# Nanobody replacements against a dinitrogenase iron-molybdenum cofactor biosynthesis domain protein

The target was a bacterial dinitrogenase iron-molybdenum cofactor biosynthesis domain-containing protein.

Target sequence: MLNMSNVRLAIPSVRPGGLSAECSGHFGRCDCFTIVEINDGKRVKDTVIDNPPHYEGGCLRPVNLLSEHQVNALVVQGIGAWPLSGFRQAGIEVYQANEPTVQKVVDAFCAGKISPIDDRQVCQHH

Starting nanobody, numbered sequentially along the chain: QVQLAESGGGLVQAGGSLRLSCAASGRTSEVYYMGWFRQAPGKERDFVAGISRLAGRAYYADSVKGRFTITRDNYKNTLYLQMDSLKPEDTAVYYCKGIFFDSSTRLREIVWGQGTLVTVSS

Co-folded model of the target and the binder:
């Protein structure tokens, strides 16, 4: 990792979100995102934003939503090639982890145990 | 407010090389992303290559992998695109894109340059 200061990390979450919430397995269909501010490798604060279901907006809706909340990092369990490219082009680096809760994802991220997703790790499904 | 200015475009024969530059000027902001896009006549603007702050590595469109190299000079605040083994299908206007975070307003800014034309003759 080149710089851990001023990270705004998004984690797909099961309702109601927050640090104790379960992680969602699908970033696009999750109930909400927990947004965690990390400064110099330490959590500063967290908030929750809703991910409203089922409205027309195209395949890049999650990219726009997270961009509007100044996110620069996203941790997913899986992602396809098109959304991954969309996040990267929006200045959002994508990481892969399978931790069960938001708190555990944040702990692993701050400990440097989560790496940016490798192009070989993307889902090949549409 | 940040401004981007591209340079280095021109006419080159197939197999040749060009180096594009994108100079950022204006108020200092954190750089989330810088990248190159291109638009051929009658086509949409397509991604070419980019660098994000957190990754510290470059990403490339499949069509340019192995031929193009993106680099960033943080001291000069300049983004470069080295284009080797150019093909006629690389003909396009090349645009620089930057995404900057202003800590005082806590908002991101998306900035595009005006573009530089690259023409590759066969």
């Amino acid at each position: 990792m080149l710089n851990m200061s001023n990270v705004r990390l998004a984690i797909p979450s099961v309702r109601p979100g927050g640090l104790s919430a379960e992680c969602s397995g699908h970033f696009g269909r999750c109930d909400c995102f927990t947004i965690v501010e990390i400064n110099d490798g330490k959590r500063v604060k967290d908030t929750v934003i809703d991910n409203p279901p089922h409205y027309e907006g195209g395949c890049l809706r999650p990219v726009n939503l997270l961009s509007e909340h100044q996110v620069n990092a996203l941790v997913v369990q899986g992602i396809g090639a098109w959304p991954l490219s969309g996040f990267r082009q929006a200045g959002i680096e994508v990481y892969q982890a399978n931790e069960p809760t938001v708190q555990k994802v944040v702990d692993a991220f701050c400990a440097g145990k989560i790496s940016p997703i490798d192009d070989r790790q993307v889902c090949q499904h549409h | 407010q940040v401004q981007l200015a591209e340079s280095g475009g021109g006419l080159v024969q197939a197999g040749g090389s060009l180096r594009l530059s994108c100079a950022a000027s204006g108020r200092t902001s954190e750089v989330y992303y810088m990248g190159w896009f291109r638009q051929a006549p009658g086509k949409e603007r397509d991604f070419v290559a980019g660098i994000s702050r957190l990754a510290g590595r470059a990403y490339y469109a499949d069509s340019v992998k192995g031929r193009f190299t993106i680099t960033r000079d943080n001291y000069k605040n300049t983004l470069y695109l080295q284009m080797d083994s150019l093909k006629p299908e690389d003909t396009a206007v090349y645009y620089c894109k930057g995404i900057f975070f202003d800590s005082s307003t806590r908002l991101r800014e998306i900035v595009w340059g005006q573009g530089t034309l690259v023409t590759v003759s066969s």

Nothing was measured in the lab; all structures and effects on binding are model predictions.

## CDR1 and CDR2 around target residues 72 to 93

The first mutant combined Y33H and A55I, and was inferior to the starting baseline by the score. Binder Tyr33 had rested against target Arg88, Gln89 and Gly91; histidine kept Gly91 and hydrogen-bonded to the Arg88 backbone, but gave up Gln89, as did framework Phe37. Binder position 55 moved from target Glu93 to Pro116. Thinner coverage of Gln89 may have mattered, although neither replacement was tested alone.

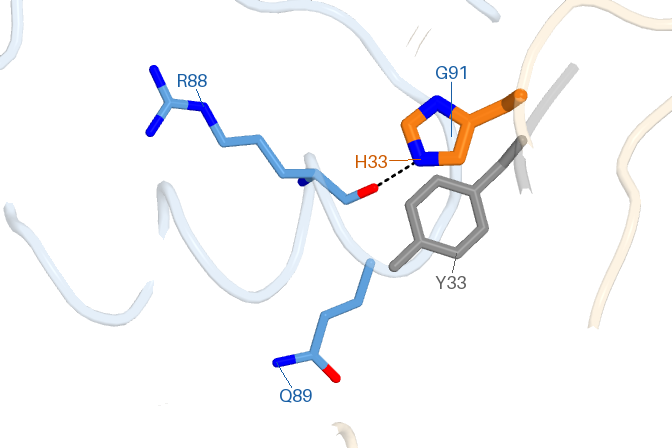
Y33H near target Arg88, Gln89 and Gly91, with the old side chain gray, the new one orange and target residues blue. Here and below, any dashes link polar atoms that lie close in one sampled model; the description keeps to bonds found in a majority of the models.

Y32T left the score essentially level. Binder Tyr32 had leaned on target Asn72, whereas the shorter threonine found no lasting partner. The ring's contact therefore seemed dispensable, and the baseline stayed as it was.

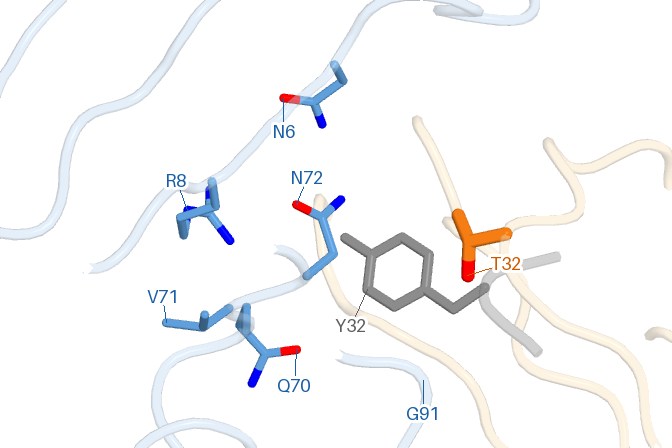
Y32T with nearby target residues, including Asn6, Gln70 and Asn72.

S52G was predicted to stabilize the complex and became the baseline. Binder Ser52 had hydrogen-bonded to target Glu93, which glycine hardly reached. However, binder Tyr32 gained a hydrogen bond to target Asn72, Arg53 settled against that same residue, and Leu54 exchanged target Asn72 and Ala73 for Leu2. A rearrangement of the loops may have outweighed the lost bond.

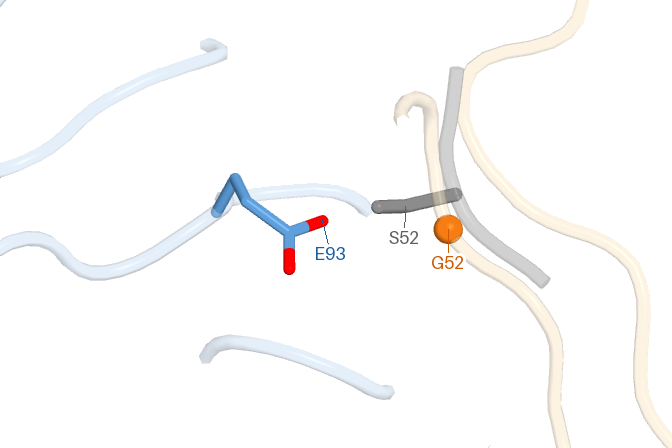
S52G beside target Glu93.

Y59R was far inferior by the score. Binder Tyr59 had laid its ring against target Arg88 and hydrogen-bonded to Glu93. The mutant could not be placed reliably on the target, so its contacts are unknown. Plausibly, replacing an aromatic partner of Arg88 with another positive charge introduced repulsion.

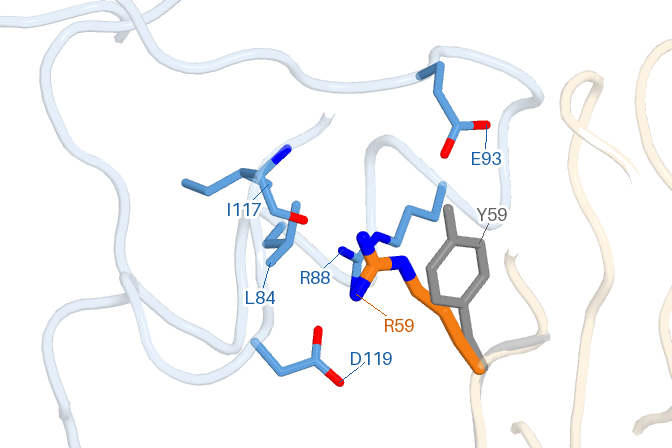
Y59R overlaid on the earlier design's pose, near target Arg88 and Glu93.

Y33R was predicted to destabilize the complex severely. Binder Tyr33 had covered target Arg88 and Gln89 in the baseline, and the arginine version again yielded no trustworthy binding mode. Together with the histidine mutant, this suggested that the patch suits a broad, neutral ring, though that remains an inference.

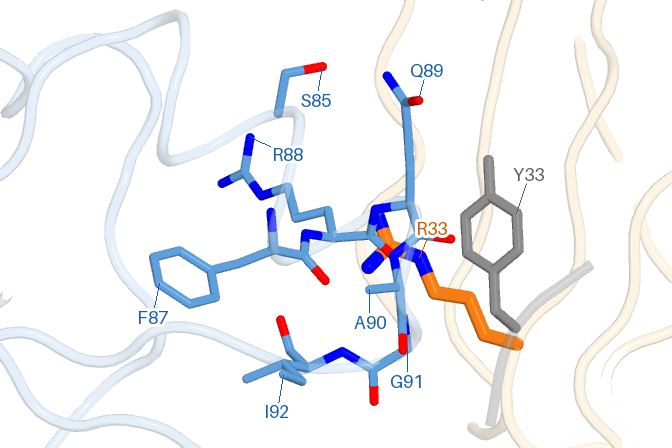
Y33R superimposed on the earlier design's pose, near target Arg88, Gln89 and Gly91.

## The CDR2 tip and the target's N-terminus

With L54H, the design was far inferior to the baseline by the score. Binder Leu54 had touched target Leu2, Glu93 and Pro116; histidine retained the latter pair but lost Leu2. Binder Arg53 also left target Asn72, and Arg108 lost its hydrogen bond to the Ser67 backbone. A polar ring was probably a poor substitute for a nonpolar, branched chain here.

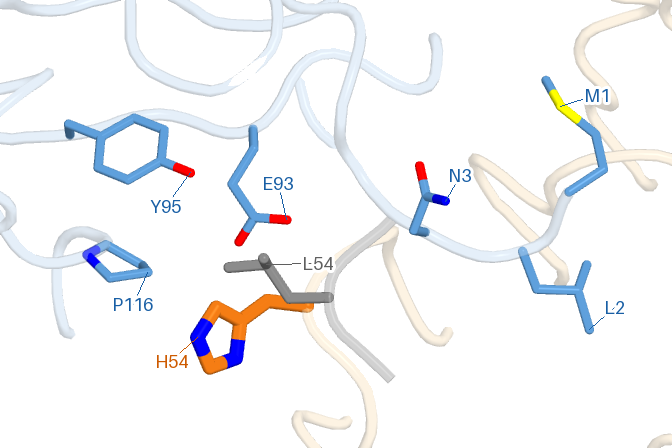
L54H among target Leu2, Glu93 and Pro116.

L54Y was also predicted to destabilize the complex, though less drastically. Tyrosine preserved the leucine's contacts with target Leu2, Glu93 and Pro116 and added a hydrogen bond to Tyr95. Meanwhile, binder Arg53 lost target Asn72, and Arg57 lost a hydrogen bond to the Ile117 backbone. The bulky ring may have disturbed the loop more than its new bond could repay.

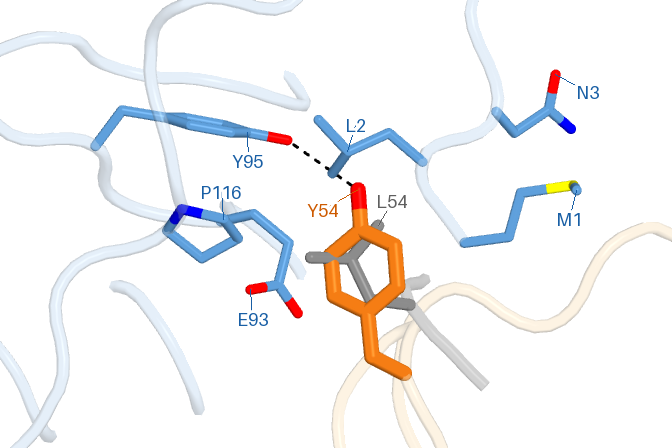
L54Y among target Leu2, Glu93, Tyr95 and Pro116.

L54I proved superior by the score and was carried forward with S52G. Isoleucine kept target Leu2 and Glu93, traded Pro116 for Val7 and Asn72, and made backbone hydrogen bonds to Asn3 and Glu93. Binder Glu30 regained its hydrogen bond to target Asn6, while Tyr59 lost its bond to Glu93. Isoleucine branches closer to the backbone than leucine, and that compact shape may have seated the loop better than leucine or either ring.

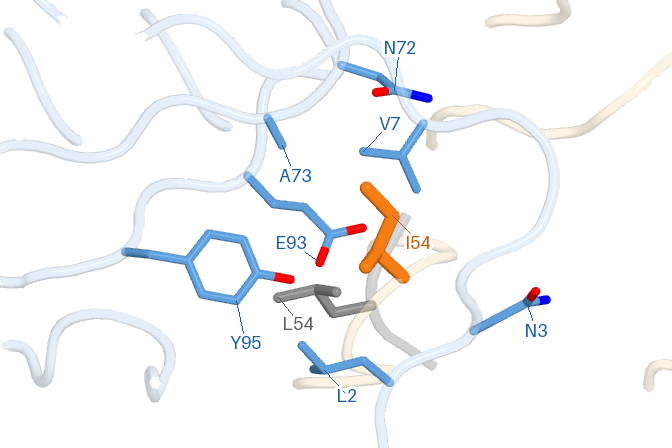
L54I with the old binder laid onto the new pose, near target Leu2, Asn3, Val7, Asn72 and Glu93.

## The flanks of CDR1 and CDR2

Pairing E30D with R57S produced no appreciable change in the score, and neither was kept. Binder Glu30 had hydrogen-bonded to target Asn6, and Arg57 had lain against Pro116. Both shorter side chains largely fell out of contact, while binder Arg53 picked up target Asn3. The lost interactions were apparently minor or compensated.

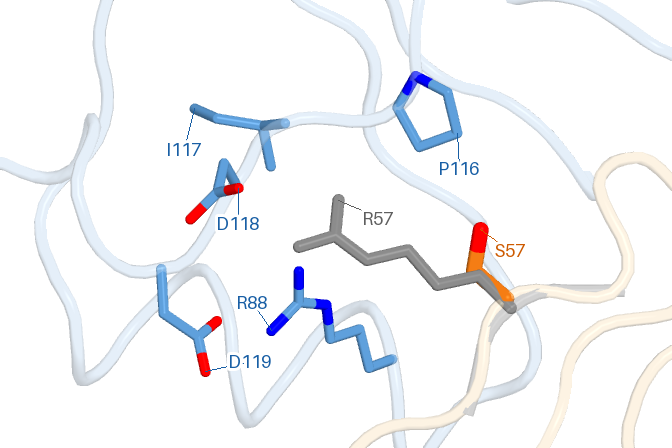
R57S near target Pro116, Ile117 and Asp118.

G52Y was predicted to leave the stability of the complex about the same. Where glycine had only grazed target Glu93, tyrosine spread across Arg88, Gly91 and Glu93 and hydrogen-bonded to the Arg88 backbone. In exchange, binder Tyr33 lost target Gln89, and Arg53 lost its backbone bond to Glu93. The site evidently had room for a ring, so small size alone is unlikely to explain the earlier glycine result. Gly52 stayed.

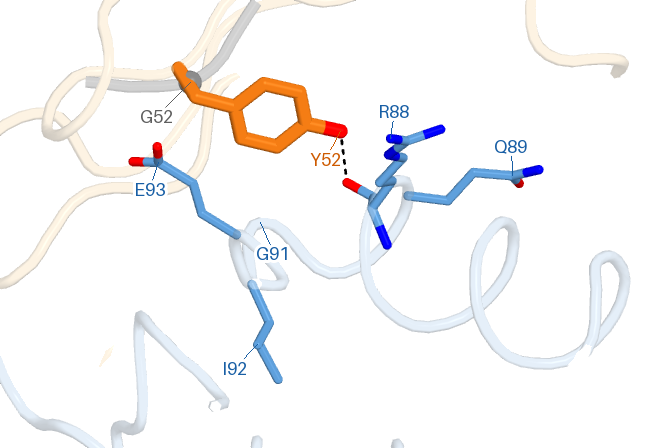
G52Y beside target Arg88, Gly91 and Glu93.

## CDR3 near target Gln70 and Glu37

F101L was neither superior nor inferior by the score. Binder Phe101 had rested on target Gln70, which leucine scarcely met, and no other contacts changed. The ring seemed to contribute little there, and the replacement was not adopted.

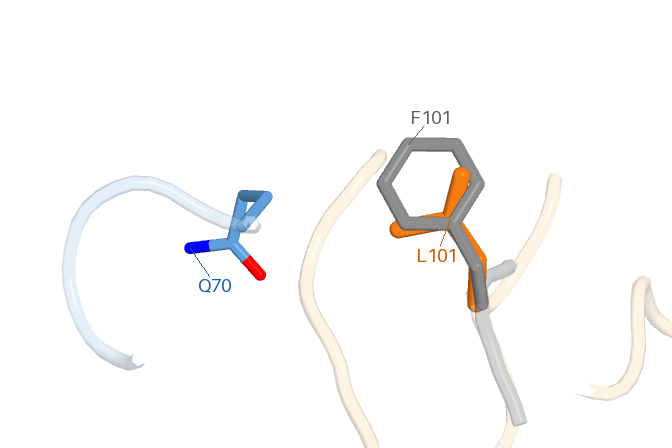
F101L next to target Gln70.

R106N likewise made little predicted difference and was set aside. Binder Arg106 had formed a salt bridge with target Glu37 while sitting close to the positively charged Arg8. Asparagine gave up both and merely brushed Gln70. The lost attraction and the relieved repulsion may have roughly cancelled.

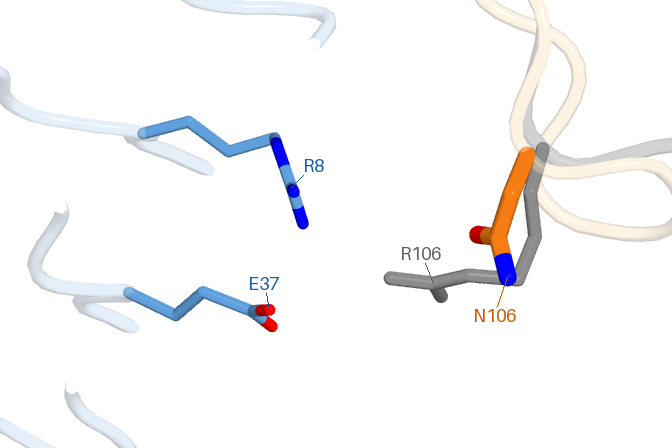
R106N near target Arg8 and Glu37.

## Around target Ser5, Arg8, Gln89 and Glu93

The double mutant Y32N and R53F was predicted to stabilize the complex, and both replacements entered the baseline. Binder Tyr32 had touched target Asn72 and hydrogen-bonded to the Gln70 backbone; asparagine instead bonded to Ser5 and Arg8, polar partners well suited to its amide. Binder Arg53 had bonded to target Ser5 and the backbones of Asn3 and Asn6, whereas phenylalanine kept only the backbone link to Glu93. The gain cannot be assigned to either replacement alone.

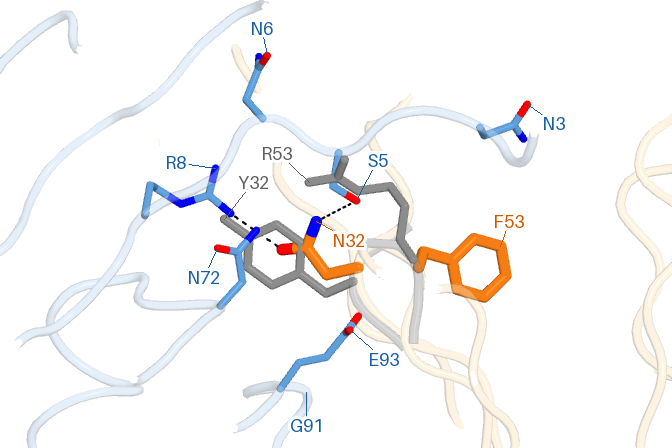
R53F and Y32N near target Asn3, Ser5, Asn6, Arg8 and Glu93.

K97F together with L107S was inferior by the score, so the baseline held. Binder Lys97 had donated a hydrogen bond to the backbone of target Gln89, something phenylalanine's side chain cannot do. Position 107 made little contact with target Gln70 before or after, and binder Ile54 lost its packing against Glu93. The missing lysine bond is a plausible cause, but the replacements were not separated.

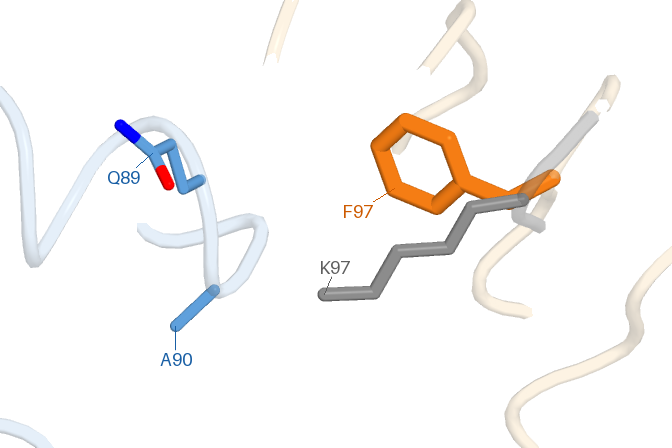
K97F near target Gln89 and Ala90.

F53L gave a score comparable to the baseline's, and Phe53 was retained. Both residues hydrogen-bonded to target Glu93 through their own backbone, which would explain why the aromatic ring was not needed.

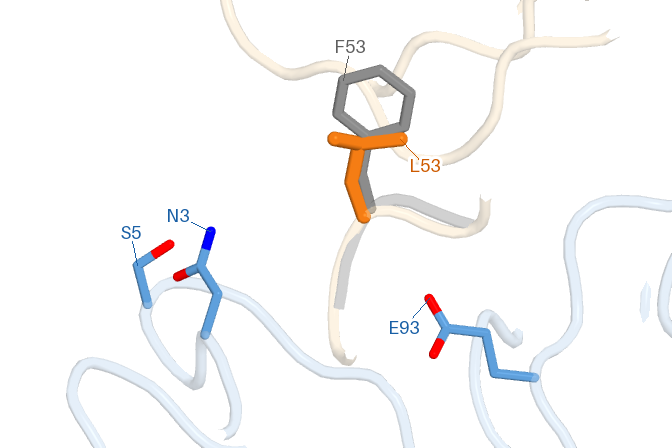
F53L near target Asn3, Ser5 and Glu93.

## What the predictions favor against this target

The best design carried Y32N, S52G, R53F and L54I. It was far superior to the start by the score, with a confidently predicted interface.

Final sequence: QVQLAESGGGLVQAGGSLRLSCAASGRTSEVNYMGWFRQAPGKERDFVAGIGFIAGRAYYADSVKGRFTITRDNYKNTLYLQMDSLKPEDTAVYYCKGIFFDSSTRLREIVWGQGTLVTVSS

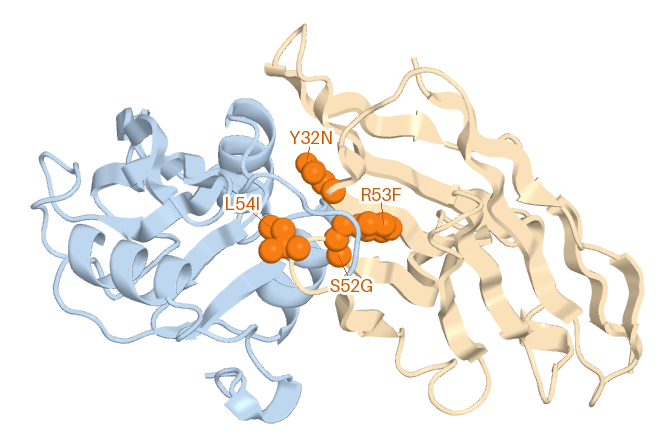
The final complex, with the target pale blue, the binder pale orange and side chains that differ from the start as orange spheres.

The predictions favored keeping binder Tyr33 and Tyr59 over the target's Arg88 to Gly91 stretch, and a compact aliphatic Ile54 against Val7, Asn72 and Glu93. Backbone bonds from CDR2 held Glu93, with glycine preferred to serine at 52 and tyrosine also tolerated. A small polar Asn32 facing target Ser5 and Arg8 was favored in combination with Phe53, for which leucine served about equally well.

Lys97 appeared worth keeping for the target's Gln89 backbone. Binder Phe37 and Phe47 against Gln89, Ile99 against Ala90, and Arg108 along Ser67, Gln70 and Ala90 also supported the modelled interface, but were never varied. Binder positions 30, 57, 101 and 106 tolerated the smaller residues tried.

The predictions argued most clearly against arginine at binder position 33 or 59, beside the target's Arg88, and against histidine or tyrosine at 54.